A nanobody against Photobacterium peptidase P60

Target, peptidase P60 from Photobacterium (possibly a single domain of the protein): MFDGVYRSWKGTPYRYGGSSKKGIDCSAFVQVGYSSVYQKILPRTTLELVKKGKQVKRHTAKEGDLVFFRTGRNSRHVGIYLGNSEFLHASQSKGVIISRLDNPYWKRHFWQIRRLDKY

Starting binder, a 119-residue nanobody: QVKLQESGGGLVQPGGSLRLSCASSVPVDDLLRVGWYRQAPGKQRELVAGIFIDGVTTYADSVKGRFTISRDDAKNTVFLQMNSLTTEDTAVYYCNAILLGVRYPEEYWGQGTQVTVSS

The two are predicted to dock like this:
């Protein structure tokens, strides 16, 4: 479902507060993904997003669920779960990329997974 | 901050066509969604068609196959081609844009353009 979003945005650089192909932050990219796949408009920030939907366990996560991380002091991160331990996100260091939940960095910073209403 | 100006409305006979334009003061490919809403007298404003930043389009069931939304990035303009018009399409048509801001999505509206379908 998200292959087209990845192809269109792959490598887009990260920019705090960004919302375009010139630079995008993690929560704005989740917004783009949900707009493209589900035609849904989400809250703008990671802190608002983490309050939406219901929390789900890692082993029940499905494509489209949101994965959240704590990446530093008052620093939060969010991506879109793709299945098979993969998630699509705007990485601060690498831009829009697919990463793995079992990568040591992302495993260490893992916070929770949430399932939103898609329709 | 985002200014939208509609044009192309008017009086048309049933079965006819009109093309609405929505000119944007900012690049239309930086907008999360540009859409057309309509409001007939005594009715709620309804989404007619939308085009998302990735080019995904949506349509209300009542206009599918008759209306086409498109975007010309060079002209910063979104179009609504309306074919096979009926009297039920009579309404004020509003251009709407969603810009992702830093803290929340920002919504902007044009002033509207009247479409009247009458014999």

The site on the target combines helical residues, including Trp9, Ala28, Gln31, Val32, Ser35, Ser36 and Glu48, with loop residues, including Gly17, Ser19, Ser20, Gln39 and the stretch from Ile41 to Thr45. The nanobody meets it with its three binding loops, CDR1, CDR2 and CDR3. Numbering runs sequentially along each chain and follows no antibody scheme.

All structures and binding effects here are predicted by computation, not measured in a laboratory. Each variant carries a mutation in the binder and is compared with the reference, the best design so far, which is initially the starting nanobody.

1. Val56 in CDR2 rests against the target's Ser36. What does Val56Ser do?

Result: It is predicted to destabilize the complex greatly, and no reliable binding pose emerges. Serine is smaller and more polar than valine, so it probably gives up useful nonpolar cover over this helix.

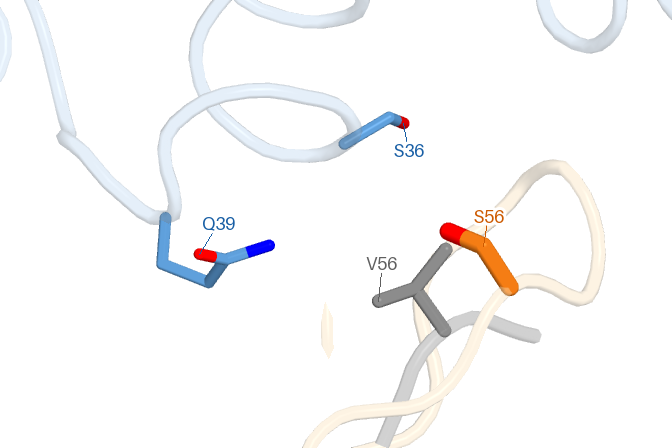
Val56Ser beside target Ser36 and Gln39, with the old side chain gray, the new one orange and target residues blue, as in all the close-ups. These views use one predicted model apiece and draw its polar contacts as dashes; the description keeps to bonds found in a majority of the models.

2. Leu100 in CDR3 lies against the target's Ser19, Ala28, Gln31 and Arg44, and its backbone hydrogen-bonds to Ser19. How does Leu100Tyr fare?

Result: Strong destabilization is predicted, with the binder's position left uncertain. A space enclosed by these residues may suit a compact aliphatic group better than a long, rigid ring with a polar tip.

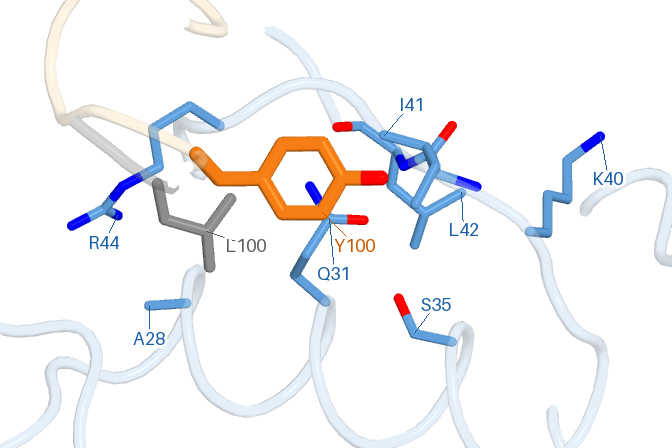
Leu100Tyr overlaid on the reference pose, with target residues including Ala28, Gln31 and Arg44.

3. Arg103 in CDR3 only grazes the target's Arg44, Thr45 and Glu48. What follows from Arg103Tyr?

Result: The mutation is predicted to stabilize the complex, and this variant becomes the reference. Tyrosine brushes the same residues just as lightly, so contacts do not explain the gain. Removing a positive charge near the target's Arg44 may help, although the acidic Glu48 is also close.

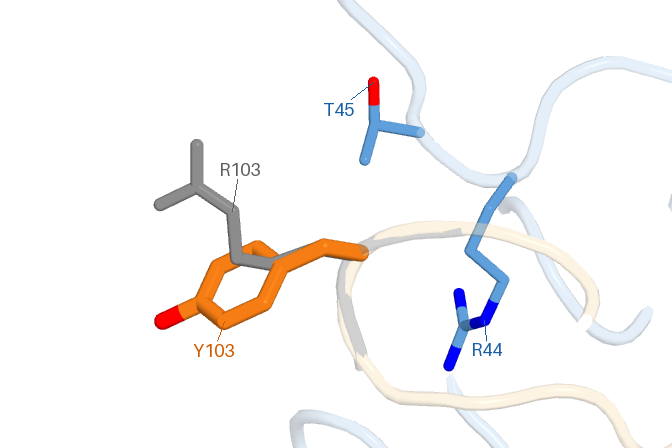
Arg103Tyr near target Arg44 and Thr45.

4. Ile53 in CDR2 makes hydrophobic contact with the target's Trp9 and Val32. What is the effect of Ile53Leu?

Result: The complex is predicted to be much less stable, and the variant finds no dependable pose. Leucine is as large and nonpolar as isoleucine but branches one carbon farther out, which suggests that this patch demands a particular shape.

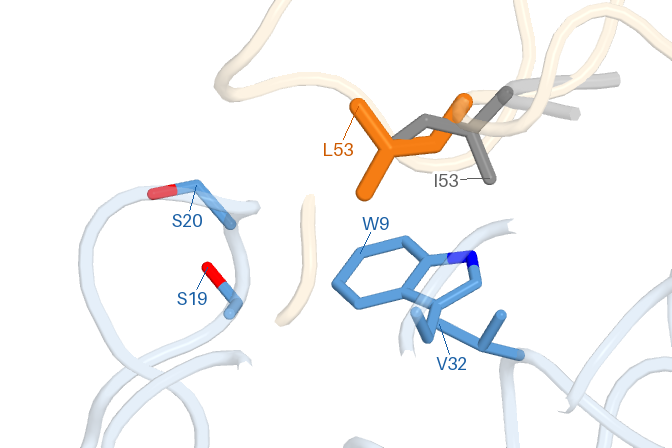
Ile53Leu with target Trp9, Ser19, Ser20 and Val32.

5. Pro105 in CDR3, which met the target's Arg44 in the starting model, lies against target Ile41 in the current reference. What happens with Pro105Tyr?

Result: Predicted stability is essentially unchanged, and proline stays. Tyrosine touches both Ile41 and Leu42. Elsewhere, binder Val102 gains contact with target Gly17, while binder Ile98 loses contact with Ile41. These gains and losses may cancel, and the position evidently has room for a large side chain.

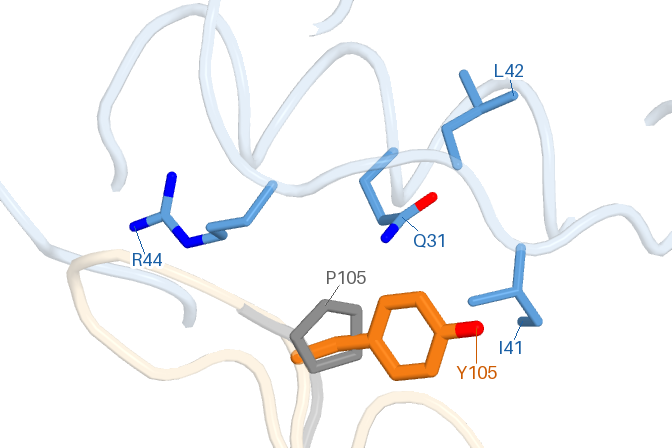
Pro105Tyr with target Gln31, Ile41, Leu42 and Arg44.

6. Binder Leu100 sits among the target's Ser19, Ala28, Gln31 and Arg44. How does Leu100Thr compare?

Result: It is predicted to destabilize the complex severely, leaving no trustworthy pose. Threonine is shorter and bears a hydroxyl, so it probably cannot fill the space that leucine occupies.

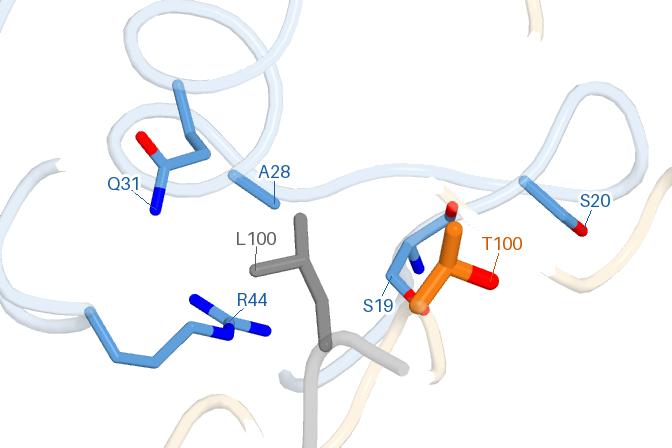
Leu100Thr overlaid on the reference pose, with target Ser19, Ser20, Ala28, Gln31 and Arg44.

7. Binder Pro105 leans on the target's Ile41. What does Pro105Lys bring?

Result: A large loss of stability is predicted, and the binder cannot be placed with confidence. Since tyrosine is tolerated, neither bulk nor the loss of proline is a sufficient explanation. Lysine's positive charge may sit poorly between the target's nonpolar Ile41 and its positive Arg44.

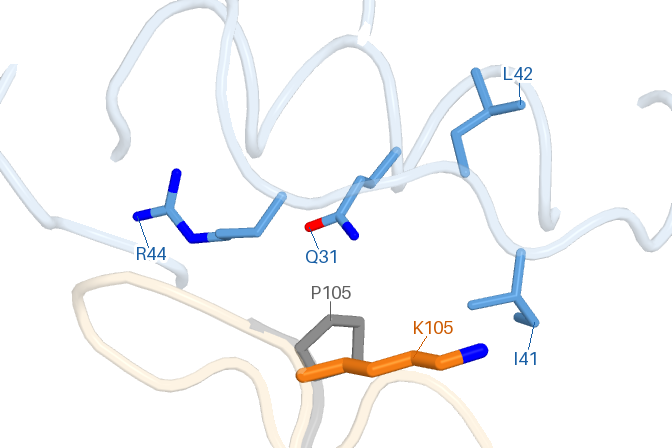
Pro105Lys with target Gln31, Ile41, Leu42 and Arg44.

8. At the same Ile41 contact, how does Pro105Asp, with its negative charge, fare?

Result: This too is predicted to destabilize the complex greatly, with no convincing pose. Repulsion from Arg44 cannot explain an acidic residue's result. A reading that covers both lysine and aspartate is that a charge of either sign is costly to shield from water here.

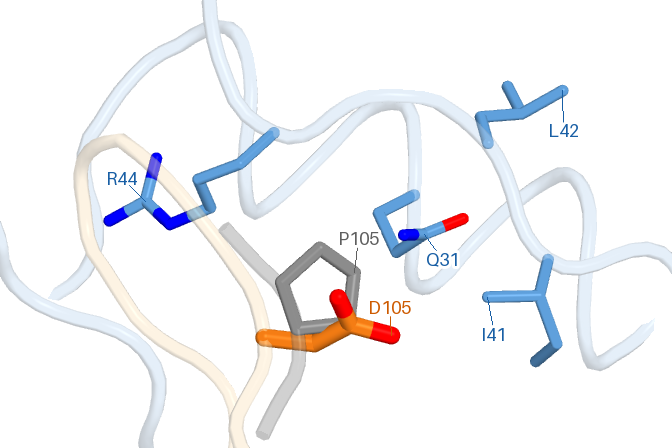
Pro105Asp overlaid on the reference pose, with target Gln31, Ile41, Leu42 and Arg44.

9. Asp30 in CDR1 forms a salt bridge with the target's Lys22 in the starting model, but in the current reference it merely skims target Ser20. What does Asp30Ala change?

Result: The predicted complex is far less stable. Alanine makes only a glancing contact with Ser19, and so small a shift does not account for the loss. Aspartate may contribute longer-range attraction to Lys22 or help shape CDR1.

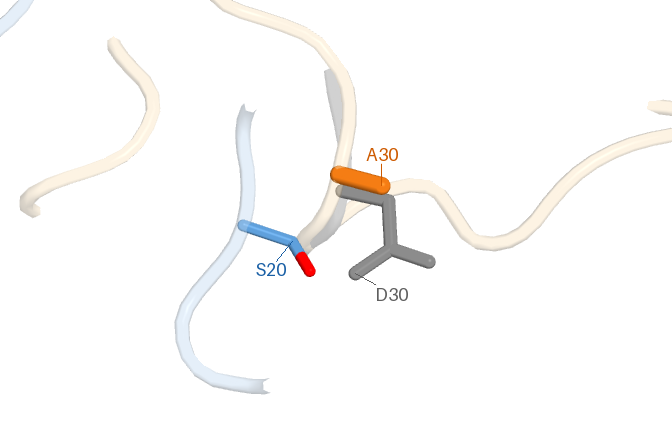
Asp30Ala near target Ser20.

10. Asp54 in CDR2 lies against the target's Trp9 and Ser36 and hydrogen-bonds to both. What comes of Asp54Trp?

Result: It is predicted to destabilize the complex sharply, and the pose becomes unreliable. Aspartate's small carboxylate can accept hydrogen bonds from an indole NH and a serine hydroxyl. Tryptophan cannot take over that role, and its bulk may also crowd the site.

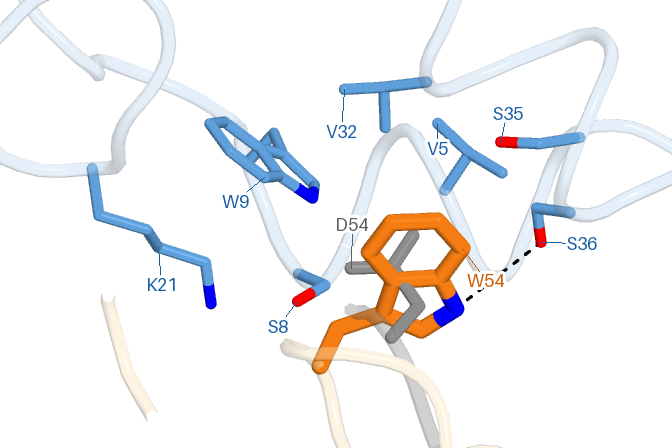
Asp54Trp with target residues including Trp9, Val32, Ser35 and Ser36.

11. Tyr104 in CDR3 has only marginal contact with the target's Arg44. What is the outcome of Tyr104Asn?

Result: Predicted stability falls steeply, and no well-defined pose remains. The slight target contact does not explain this. The aromatic ring may instead support the conformation of CDR3.

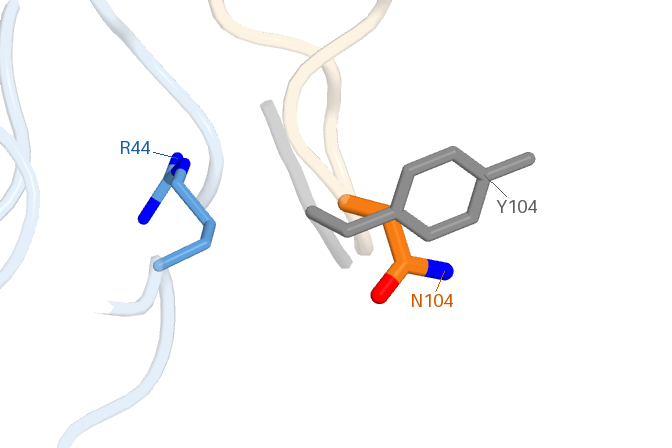
Tyr104Asn near target Arg44.

12. Binder Tyr103 lightly brushes the target's Arg44, Thr45 and Glu48. How does Tyr103Phe, which removes the hydroxyl, compare?

Result: It is predicted neither to stabilize nor to destabilize the complex appreciably, so tyrosine is kept. Phenylalanine makes the same faint contacts, while binder Val56 picks up target Gln39 and binder Val102 picks up target Gly17. The hydroxyl appears dispensable, so the earlier gain probably comes from the ring or from removing arginine.

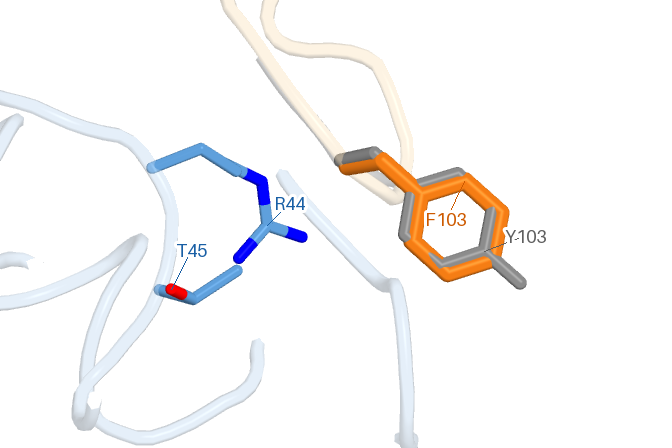
Tyr103Phe near target Arg44 and Thr45.

13. Binder Ile53 nestles against the target's Trp9 and Val32. What does Ile53Ala do?

Result: Major destabilization is predicted, without a credible pose. A methyl group probably leaves much of this hydrophobic patch uncovered. Taken with the leucine variant, this suggests that both volume and branching matter.

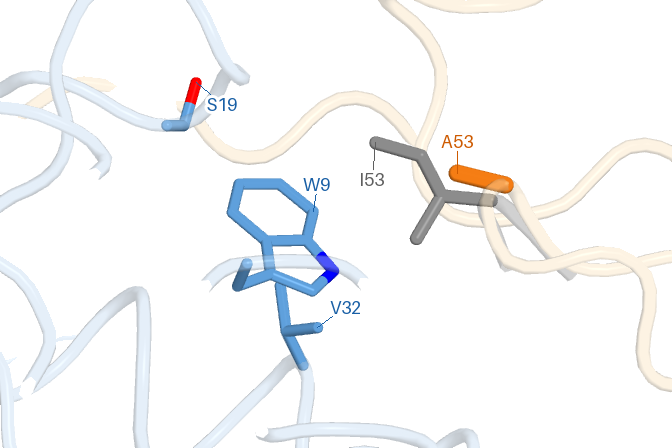
Ile53Ala overlaid on the reference pose, with target Trp9, Ser19 and Val32.

14. Binder Leu100 fills the space bounded by the target's Ser19, Ala28, Gln31 and Arg44. What happens with Leu100Gln?

Result: The mutation is predicted to destabilize the complex greatly, and the binder's placement is doubtful. Glutamine is close to leucine in size, but its amide likely loses contact with water without finding good partners. Polar neighbors do not necessarily call for a polar side chain.

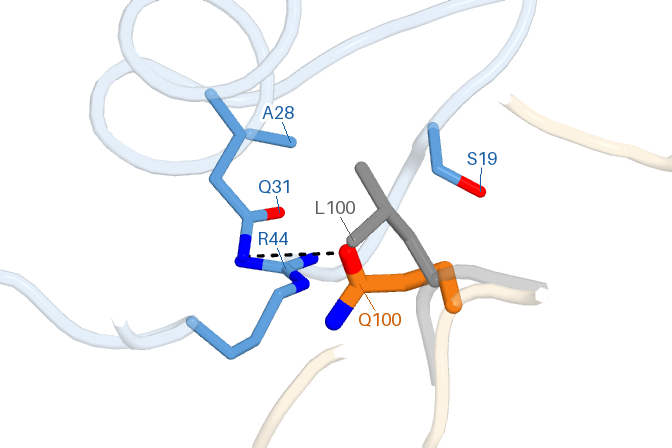
Leu100Gln with target Ser19, Ala28, Gln31 and Arg44.

15. Gly101 in CDR3 makes a backbone hydrogen bond with the target's Arg44. How does Gly101Pro fare?

Result: The complex is predicted to lose much of its stability, and no secure pose is found. Glycine permits backbone angles that proline forbids, and proline also lacks a backbone NH. Either difference could disturb the loop that presents Leu100 and meets Arg44.

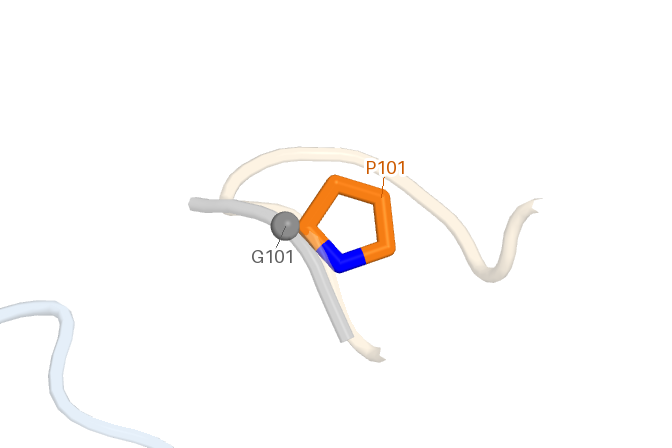
Close-up of Gly101Pro, with no target residue near enough to be drawn.

16. Binder Leu100 contacts the target's Ser19 and Ala28 as well as Gln31 and the positively charged Arg44. What is the effect of Leu100Asp?

Result: It is predicted to destabilize the complex heavily, again with an uncertain pose. Any attraction to Arg44 seems outweighed by burying a charge and losing nonpolar contact. Tyrosine, threonine, glutamine and aspartate all point toward a need for leucine's shape and hydrophobicity.

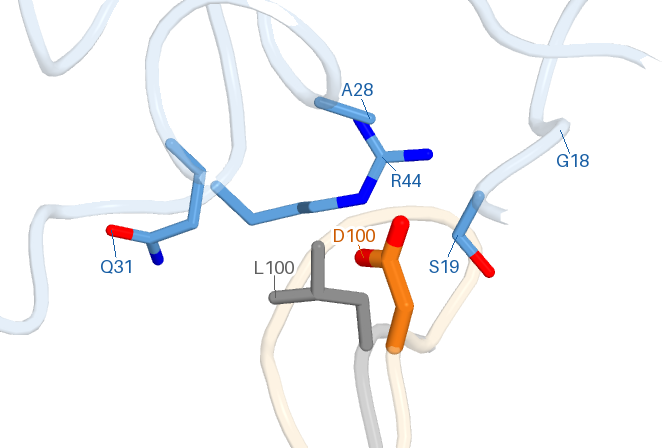
Leu100Asp overlaid on the reference pose, with target Gly18, Ser19, Ala28, Gln31 and Arg44.

17. Binder Pro105 rests on the target's Ile41. What follows from Pro105Asn?

Result: It is predicted to stabilize the complex greatly and becomes the reference. Asparagine hydrogen-bonds to the target's Gln31 and to the backbone of Leu42. Its neutral amide can both donate and accept, whereas the similarly sized aspartate is charged and its side chain only accepts. Binder Val56 and Val102 also gain contacts with target Gln39 and Gly17, respectively, but these appear with Tyr103Phe too, without benefit. The new hydrogen bonds are therefore the likelier cause.

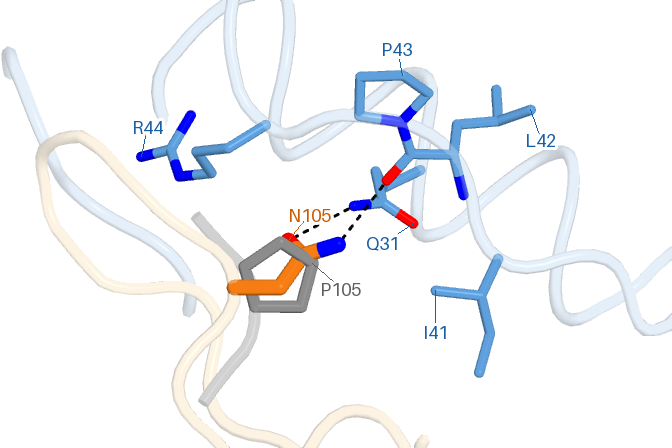
Pro105Asn with target Gln31, Ile41, Leu42, Pro43 and Arg44.

The best design overall is Arg103Tyr + Pro105Asn. It is predicted to form a far more stable complex than the starting nanobody, and its interface is modelled with confidence.

Final binder: QVKLQESGGGLVQPGGSLRLSCASSVPVDDLLRVGWYRQAPGKQRELVAGIFIDGVTTYADSVKGRFTISRDDAKNTVFLQMNSLTTEDTAVYYCNAILLGVYYNEEYWGQGTQVTVSS

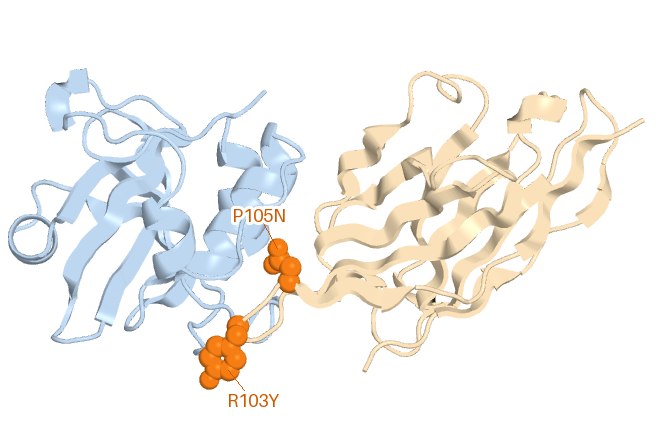
The whole final complex, with the target pale blue, the binder pale orange and the side chains that differ from the start as orange spheres.

For this target, the predictions favor closely fitted nonpolar side chains alongside well-placed hydrogen bonds. In CDR3, they favor Leu100 against the target's Ser19, Ala28, Gln31 and Arg44, a flexible Gly101 whose backbone bonds to Arg44, and the neutral amide of Asn105 linking target Gln31 and Leu42. An aromatic ring is preferred to arginine at binder position 103. In CDR2, they favor Ile53 on the target's Trp9 and Val32, the small acceptor Asp54 at Trp9 and Ser36, and the nonpolar Val56 over Ser36 and Gln39. Binder Leu32, Arg33, Phe52, Thr58 and Ile98 complete the contact around target Ser35, Gln39 and Ile41, though none is tested by mutation.

The predictions argue against a charge at binder position 105, polar or aromatic replacements for Leu100, reshaping or shortening Ile53, a bulky ring at 54, serine at 56 and proline at 101. They also favor keeping Asp30 and Tyr104, which appear to matter despite making little contact with the target.